Researcher: The target is a hemerythrin-like domain-containing protein from Pseudomonadota: MKIFKPTHIDSKLQSDWLYLHEQMPPDKWYHLPSFCTASTWLGMHQSLRRGQGEIEHLNQNYQNGQLEWSEYRRLLLGRASSHYGHLHGHHGIEDHHYFPQLRLREPKLNKGFDLLDSDHHHIEAQLEQIQALLGQLRYQENADPKLADALYHAIKEGGEWLYRHLTDEEDLVIPILAIYEY

The starting minibinder is: MSRFDELYDLFREILRRIEASGNPFHASPEDQKELQEAYERYGDDFWEILLLFLFDAMNRRRRRRR

Predicted complex (target, then binder):
Amino acid sequence: MKIFKPTHIDSKLQSDWLYLHEQMPPDKWYHLPSFCTASTWLGMHQSLRRGQGEIEHLNQNYQNGQLEWSEYRRLLLGRASSHYGHLHGHHGIEDHHYFPQLRLREPKLNKGFDLLDSDHHHIEAQLEQIQALLGQLRYQENADPKLADALYHAIKEGGEWLYRHLTDEEDLVIPILAIYEY
Amino acid sequence: MSRFDELYDLFREILRRIEASGNPFHASPEDQKELQEAYERYGDDFWEILLLFLFDAMNRRRRRRR
């Protein structure tokens, strides 16, 4: 019996959830058709990674003294609100449309989908905390180092969860989408 | 016309052309260019609407096949 490993060291997936990698290993994911659900899913995830990286970089620029407060506040309010709005929307599509059908296709993966659902709940709670901090930032015209520090850490911690979750989701979901022609 | 309707119409037309081409998994270079331009115009709304479109299209094919 072949044993497959997750594509990354920080994965929370169990190896026995990866049996579809025999038919659809990760190196095939880069040759999928450009107009299909699996490729679209991968493209969406890359957009989320870029958006997260951009707001983390923005926070680092402020901490390094490369931005003044008014510019930091303006940029972060715009970029983070947009990014987290789209992340929330993507979770909704996954939770309400795709995951229920994918669970039916591969019932042996139900515990894997339970992990992904738990990740969505955790990340959504992090988003609520970040949005509350952004709400404070919206009305904070003068520099507030404690608020900036809270945003820096909350967004960075959210990013750590997001990057791990997106990669685990790909390991579990992309083979299903590609094999069953979603 | 809303961005939802514009994108939905675009995706429907691209899918029709792909299915007619005999290669149902590969958008033509012209279709790929249209998709790229739509992504540049609509940003991440592009992904949400495309995922919804593909979900609907898949469900319609499954009902016809029974």

Modeller: Nothing here is measured; all structures and effects on binding are computed predictions.

Researcher: Is the binder edit F25→H neutral for binding?

Modeller: No, it is predicted to help, and the variant becomes the incumbent, our best design so far. In a binder loop, F25 rests against target P33. Histidine keeps that contact, reaches target C36 and hydrogen-bonds to the backbone of target F35 through both its ring and its own backbone. Phenylalanine's ring cannot bond that way, so the gain may come from anchoring the loop.

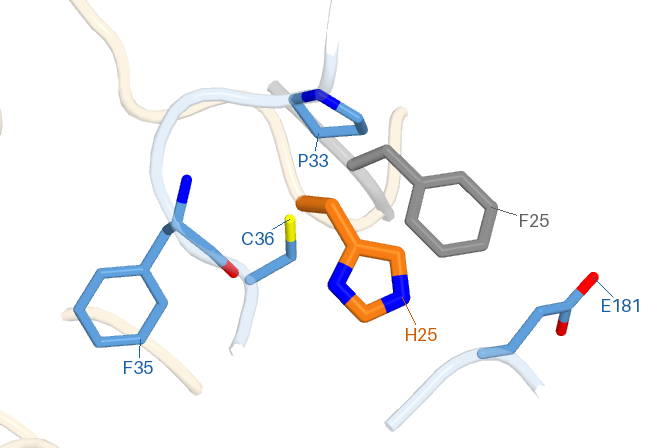
F25→H near target P33, F35, C36 and E181, with the old side chain gray, the new one orange and target residues blue. In every panel, a dashed line is a polar contact in that particular model; some don't hold up in repeat predictions, and the text doesn't count them.

Researcher: Is F11→W a favourable change?

Modeller: No, it is predicted to be strongly unfavourable. Either ring in helix 1 touches target F35, but with tryptophan, binder I14 and L50 lose that residue and binder H26 loses target P33. The larger ring probably crowds the pocket around target F35.

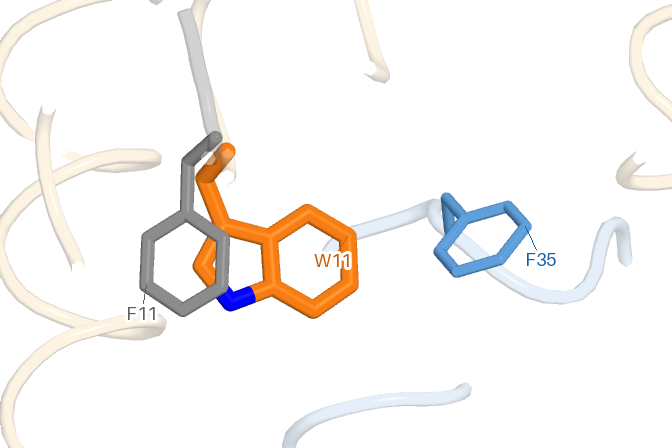
F11→W beside target F35.

Researcher: Does the E6→R + H25→T + R62→A variant hold the target more tightly?

Modeller: Seemingly not; its predicted grip stays similar, so the incumbent stands. Position 6 has no lasting target contact either way. Threonine keeps target P33 but loses C36 and the bonds to F35. Alanine gives up a hydrogen bond to target Q101 while removing a positive charge near target R105, so losses and relief may cancel.

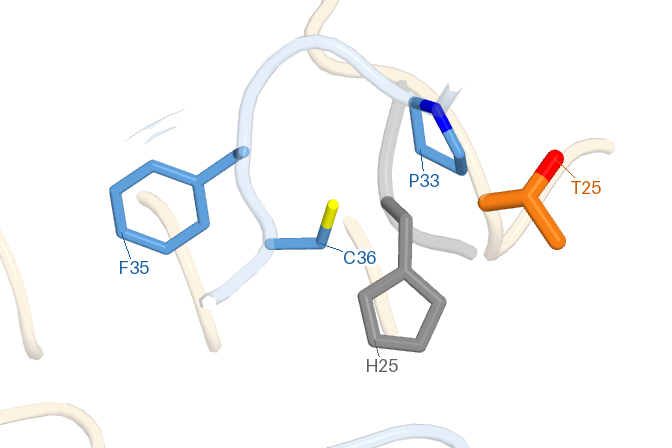
H25→T with target P33, F35 and C36.

Researcher: Which binds more tightly, Y39→K + L54→Q + F55→Y or the incumbent?

Modeller: The variant, by prediction, and all three edits carry forward. In helix 3, Q54 still touches target T37 and adds hydrogen bonds, impossible for leucine's side chain, to target T40 and the F35 backbone. Y55 retains the ring's packing and adds a bond to target Q101. Position 39 loses its bond to target R50. The new polar pairings plausibly outweigh that, though no single edit can take the credit.

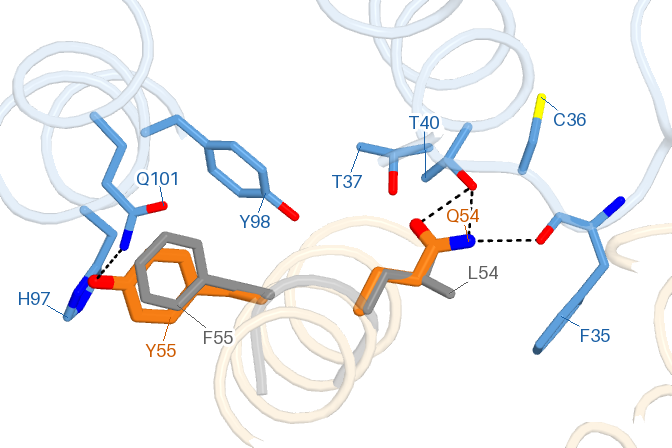
F55→Y and L54→Q with target F35, T37, T40, H97, Y98 and Q101.

Researcher: Would you keep P24→H or drop it?

Modeller: Either way; predicted binding doesn't shift, and the incumbent stays. This loop proline only grazes target P33, and histidine only grazes target P33 and E181. Binder Y55 loses touch with target Q101, at no evident cost.

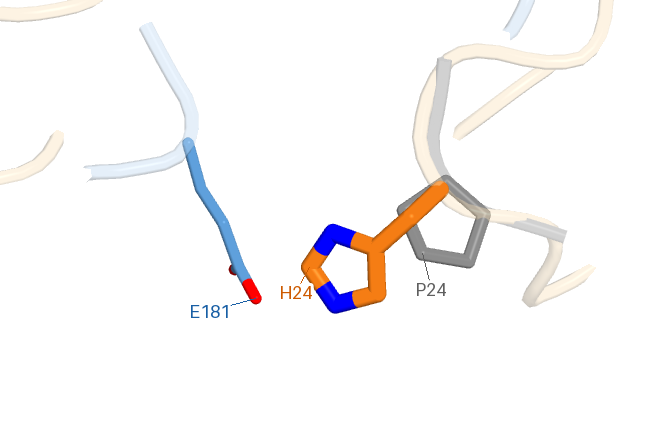
P24→H near target E181.

Researcher: Is Q32→M + E48→Y + Y55→R neutral?

Modeller: No, it is predicted to be very detrimental. Position 32 still touches target S34. Y48 adds contact with target H90 but forfeits glutamate's hydrogen bond to target H86. R55 keeps only target H97, letting go of Y98 and Q101, and binder L51 and N59 lose their bonds to those residues too. Loosening this stretch of helix 3 may explain the damage.

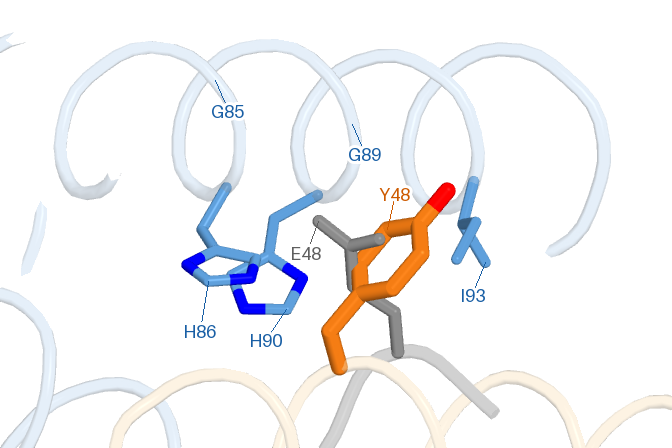
E48→Y among target G85, H86, G89, H90 and I93.

Researcher: Could you say whether I14→V + L15→F + E48→K favours binding?

Modeller: It is unfavourable in the model, and the binder shifts position. Binder residues 14 and 15 leave target F35, as do F11 and I18. The charge reversal at 48 trades a hydrogen bond to target H86 for one to S82. Disturbed packing around target F35 is a plausible cause, but the edits aren't separated.

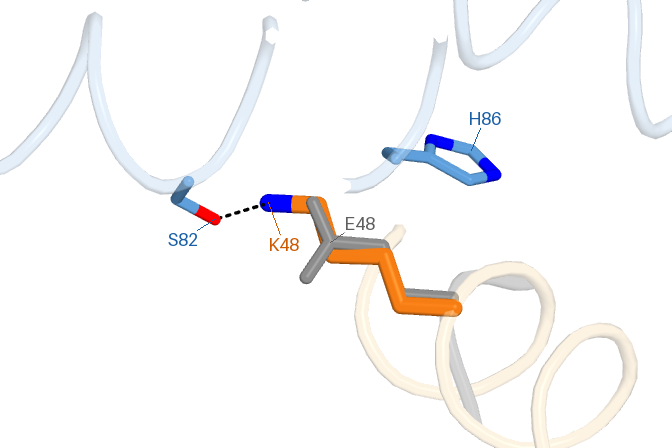
E48→K near target S82 and H86, with the old binder laid onto the new pose.

Researcher: Does W47→Y tighten the hold?

Modeller: Apparently not; the modelled grip is similar, so W47 stays in the incumbent. The smaller ring in helix 3 loses target T40 but still covers G43, M44 and S47, which seems sufficient.

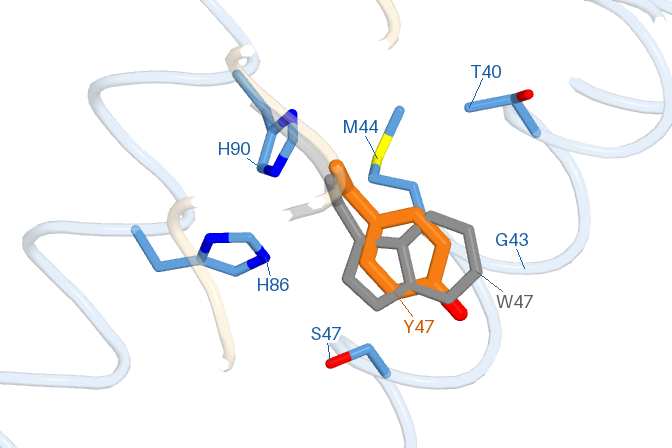
W47→Y with target T40, G43, M44 and S47.

Researcher: Compare D44→A with the incumbent: which binds more tightly?

Modeller: Neither; their predictions look equivalent, and the incumbent remains. Aspartate and alanine both lie against target H86, suggesting the charge adds little.

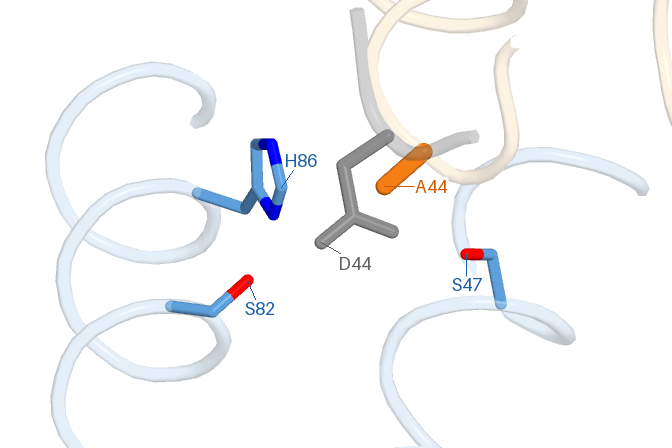
D44→A near target S47, S82 and H86.

Researcher: Would you keep or drop L15→I + E48→K + Q54→N?

Modeller: Drop it; predicted binding suffers badly. I15 still meets target F35, but K48 loses target H86. N54 bonds to target T37 instead of T40 and the F35 backbone, perhaps because asparagine is too short. Binder I18 and F53 also lose target F35. The blame could be shared.

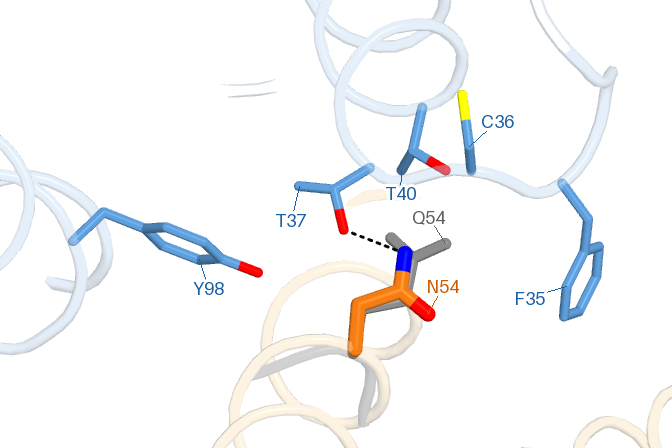
Q54→N with target F35, C36, T37, T40 and Y98.

Researcher: Is L52→S neutral as far as binding goes?

Modeller: No, it is expected to be detrimental. Leucine in helix 3 nestles against target I93, which serine hardly reaches. That hydrophobic spot seems poorly served by a small polar side chain.

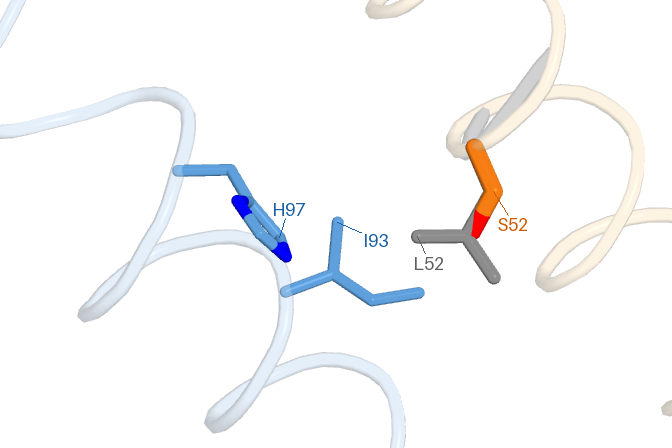
L52→S beside target I93 and H97.

Researcher: Is Y55→R favourable on its own?

Modeller: No, the prediction is unfavourable. Arginine stays against target H97 and Y98 and even hydrogen-bonds to H97, but both it and binder N59 lose target Q101. A flexible, charged chain probably fits this patch less well than an aromatic ring.

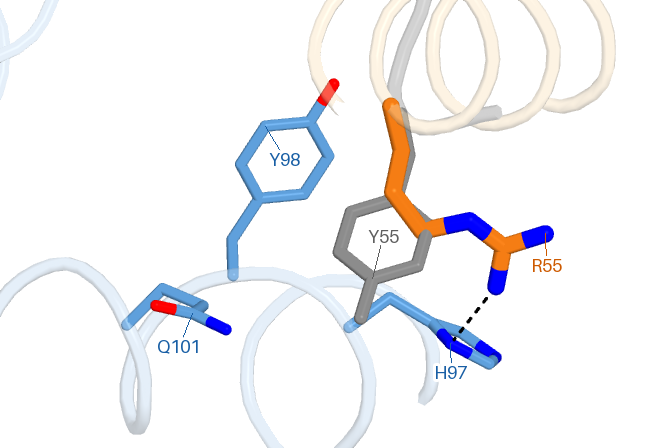
Y55→R with target H97, Y98 and Q101.

Researcher: Does S21→A + D44→A + W47→Y hold on more tightly?

Modeller: Seemingly yes, by prediction, and it becomes the incumbent. Position 21 has no stable target contact before or after, A44 still meets target H86, and Y47 again gives up only target T40. Binder H25 gains a bond to the backbone of target E181. Since the other edits are each neutral alone, A21 may steady helix 1, or the edits may cooperate; the contacts don't settle it.

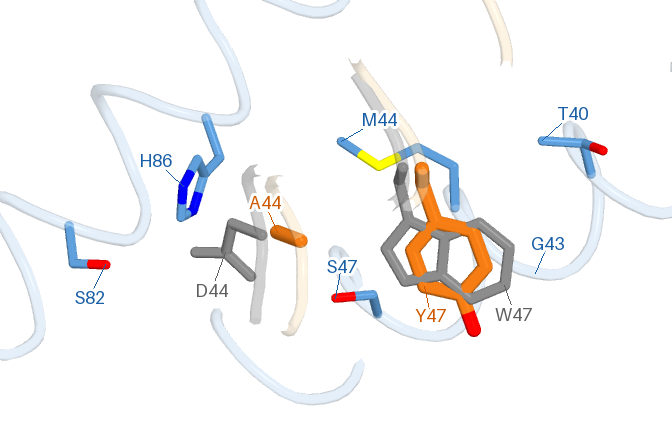
W47→Y and D44→A with target T40, G43, M44, S47, S82 and H86.

Researcher: Which is tighter, I14→V + Q32→E + R66→Q or the incumbent?

Modeller: Neither, as computed, so the incumbent stands. V14 still touches target F35, E32 in helix 2 swaps packing for a hydrogen bond at target S34, and position 66 remains uninvolved. The new bond may offset losses elsewhere, including binder A27's bond to target S34.

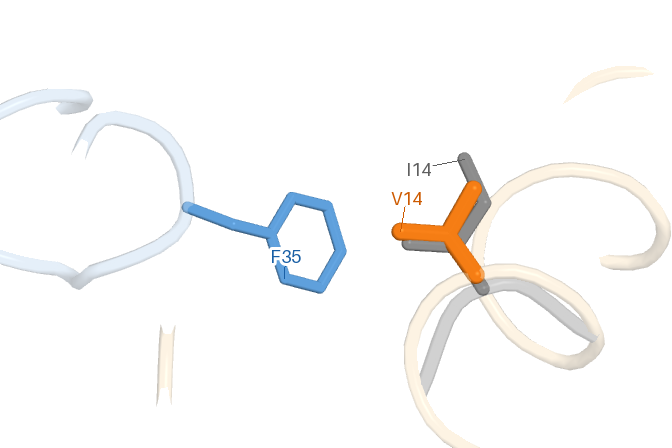
I14→V beside target F35.

Researcher: Would you keep H25→T alone?

Modeller: Drop it; predicted binding suffers. Threonine merely brushes target P33 and S34, giving up histidine's packing and its bonds to the target backbone at F35 and E181. Binder A27 and Q32 also lose target S34, suggesting histidine anchors the region. In the earlier trial, the accompanying edits or the different background may mask this cost.

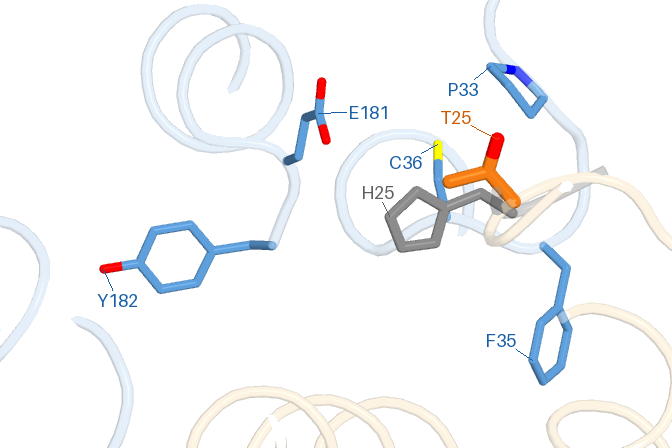
H25→T with target P33, F35, C36, E181 and Y182.

Researcher: Which design is best overall?

Modeller: The one carrying S21→A + F25→H + Y39→K + D44→A + W47→Y + L54→Q + F55→Y, predicted to bind far better than the start, with a confidently modelled interface: MSRFDELYDLFREILRRIEAAGNPHHASPEDQKELQEAKERYGADFYEILLLFQYDAMNRRRRRRR

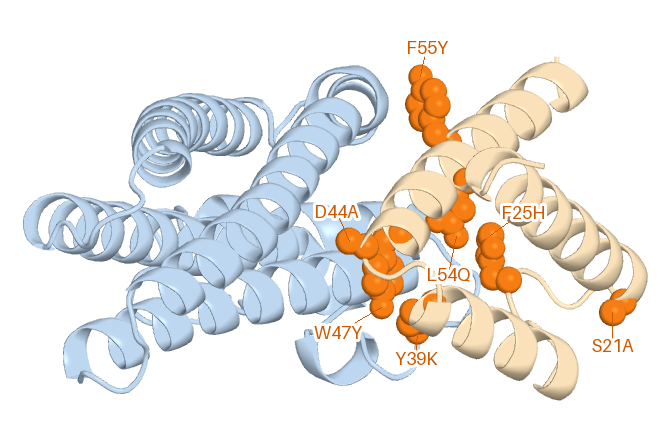
The final complex, with the target pale blue, the binder pale orange and side chains that differ from the start as orange spheres.

Researcher: What does this target want from a binder?

Modeller: The predictions favour a snug hydrophobic pocket for target F35, lined by binder F11, I14, I18, L35, L50 and F53, with histidine at 25 bonding to nearby target backbone. Along binder helix 3, they favour leucine at 52 against target I93 and an aromatic ring at 55 against target H97, Y98 and Q101. Glutamine at 54 and glutamate at 48 also look suitable, though only combined edits support them. Position 44 accepts aspartate or alanine, and 47 tryptophan or tyrosine. The predictions argue against tryptophan at 11, threonine at 25, serine at 52, arginine at 55 and, less certainly, lysine at 48.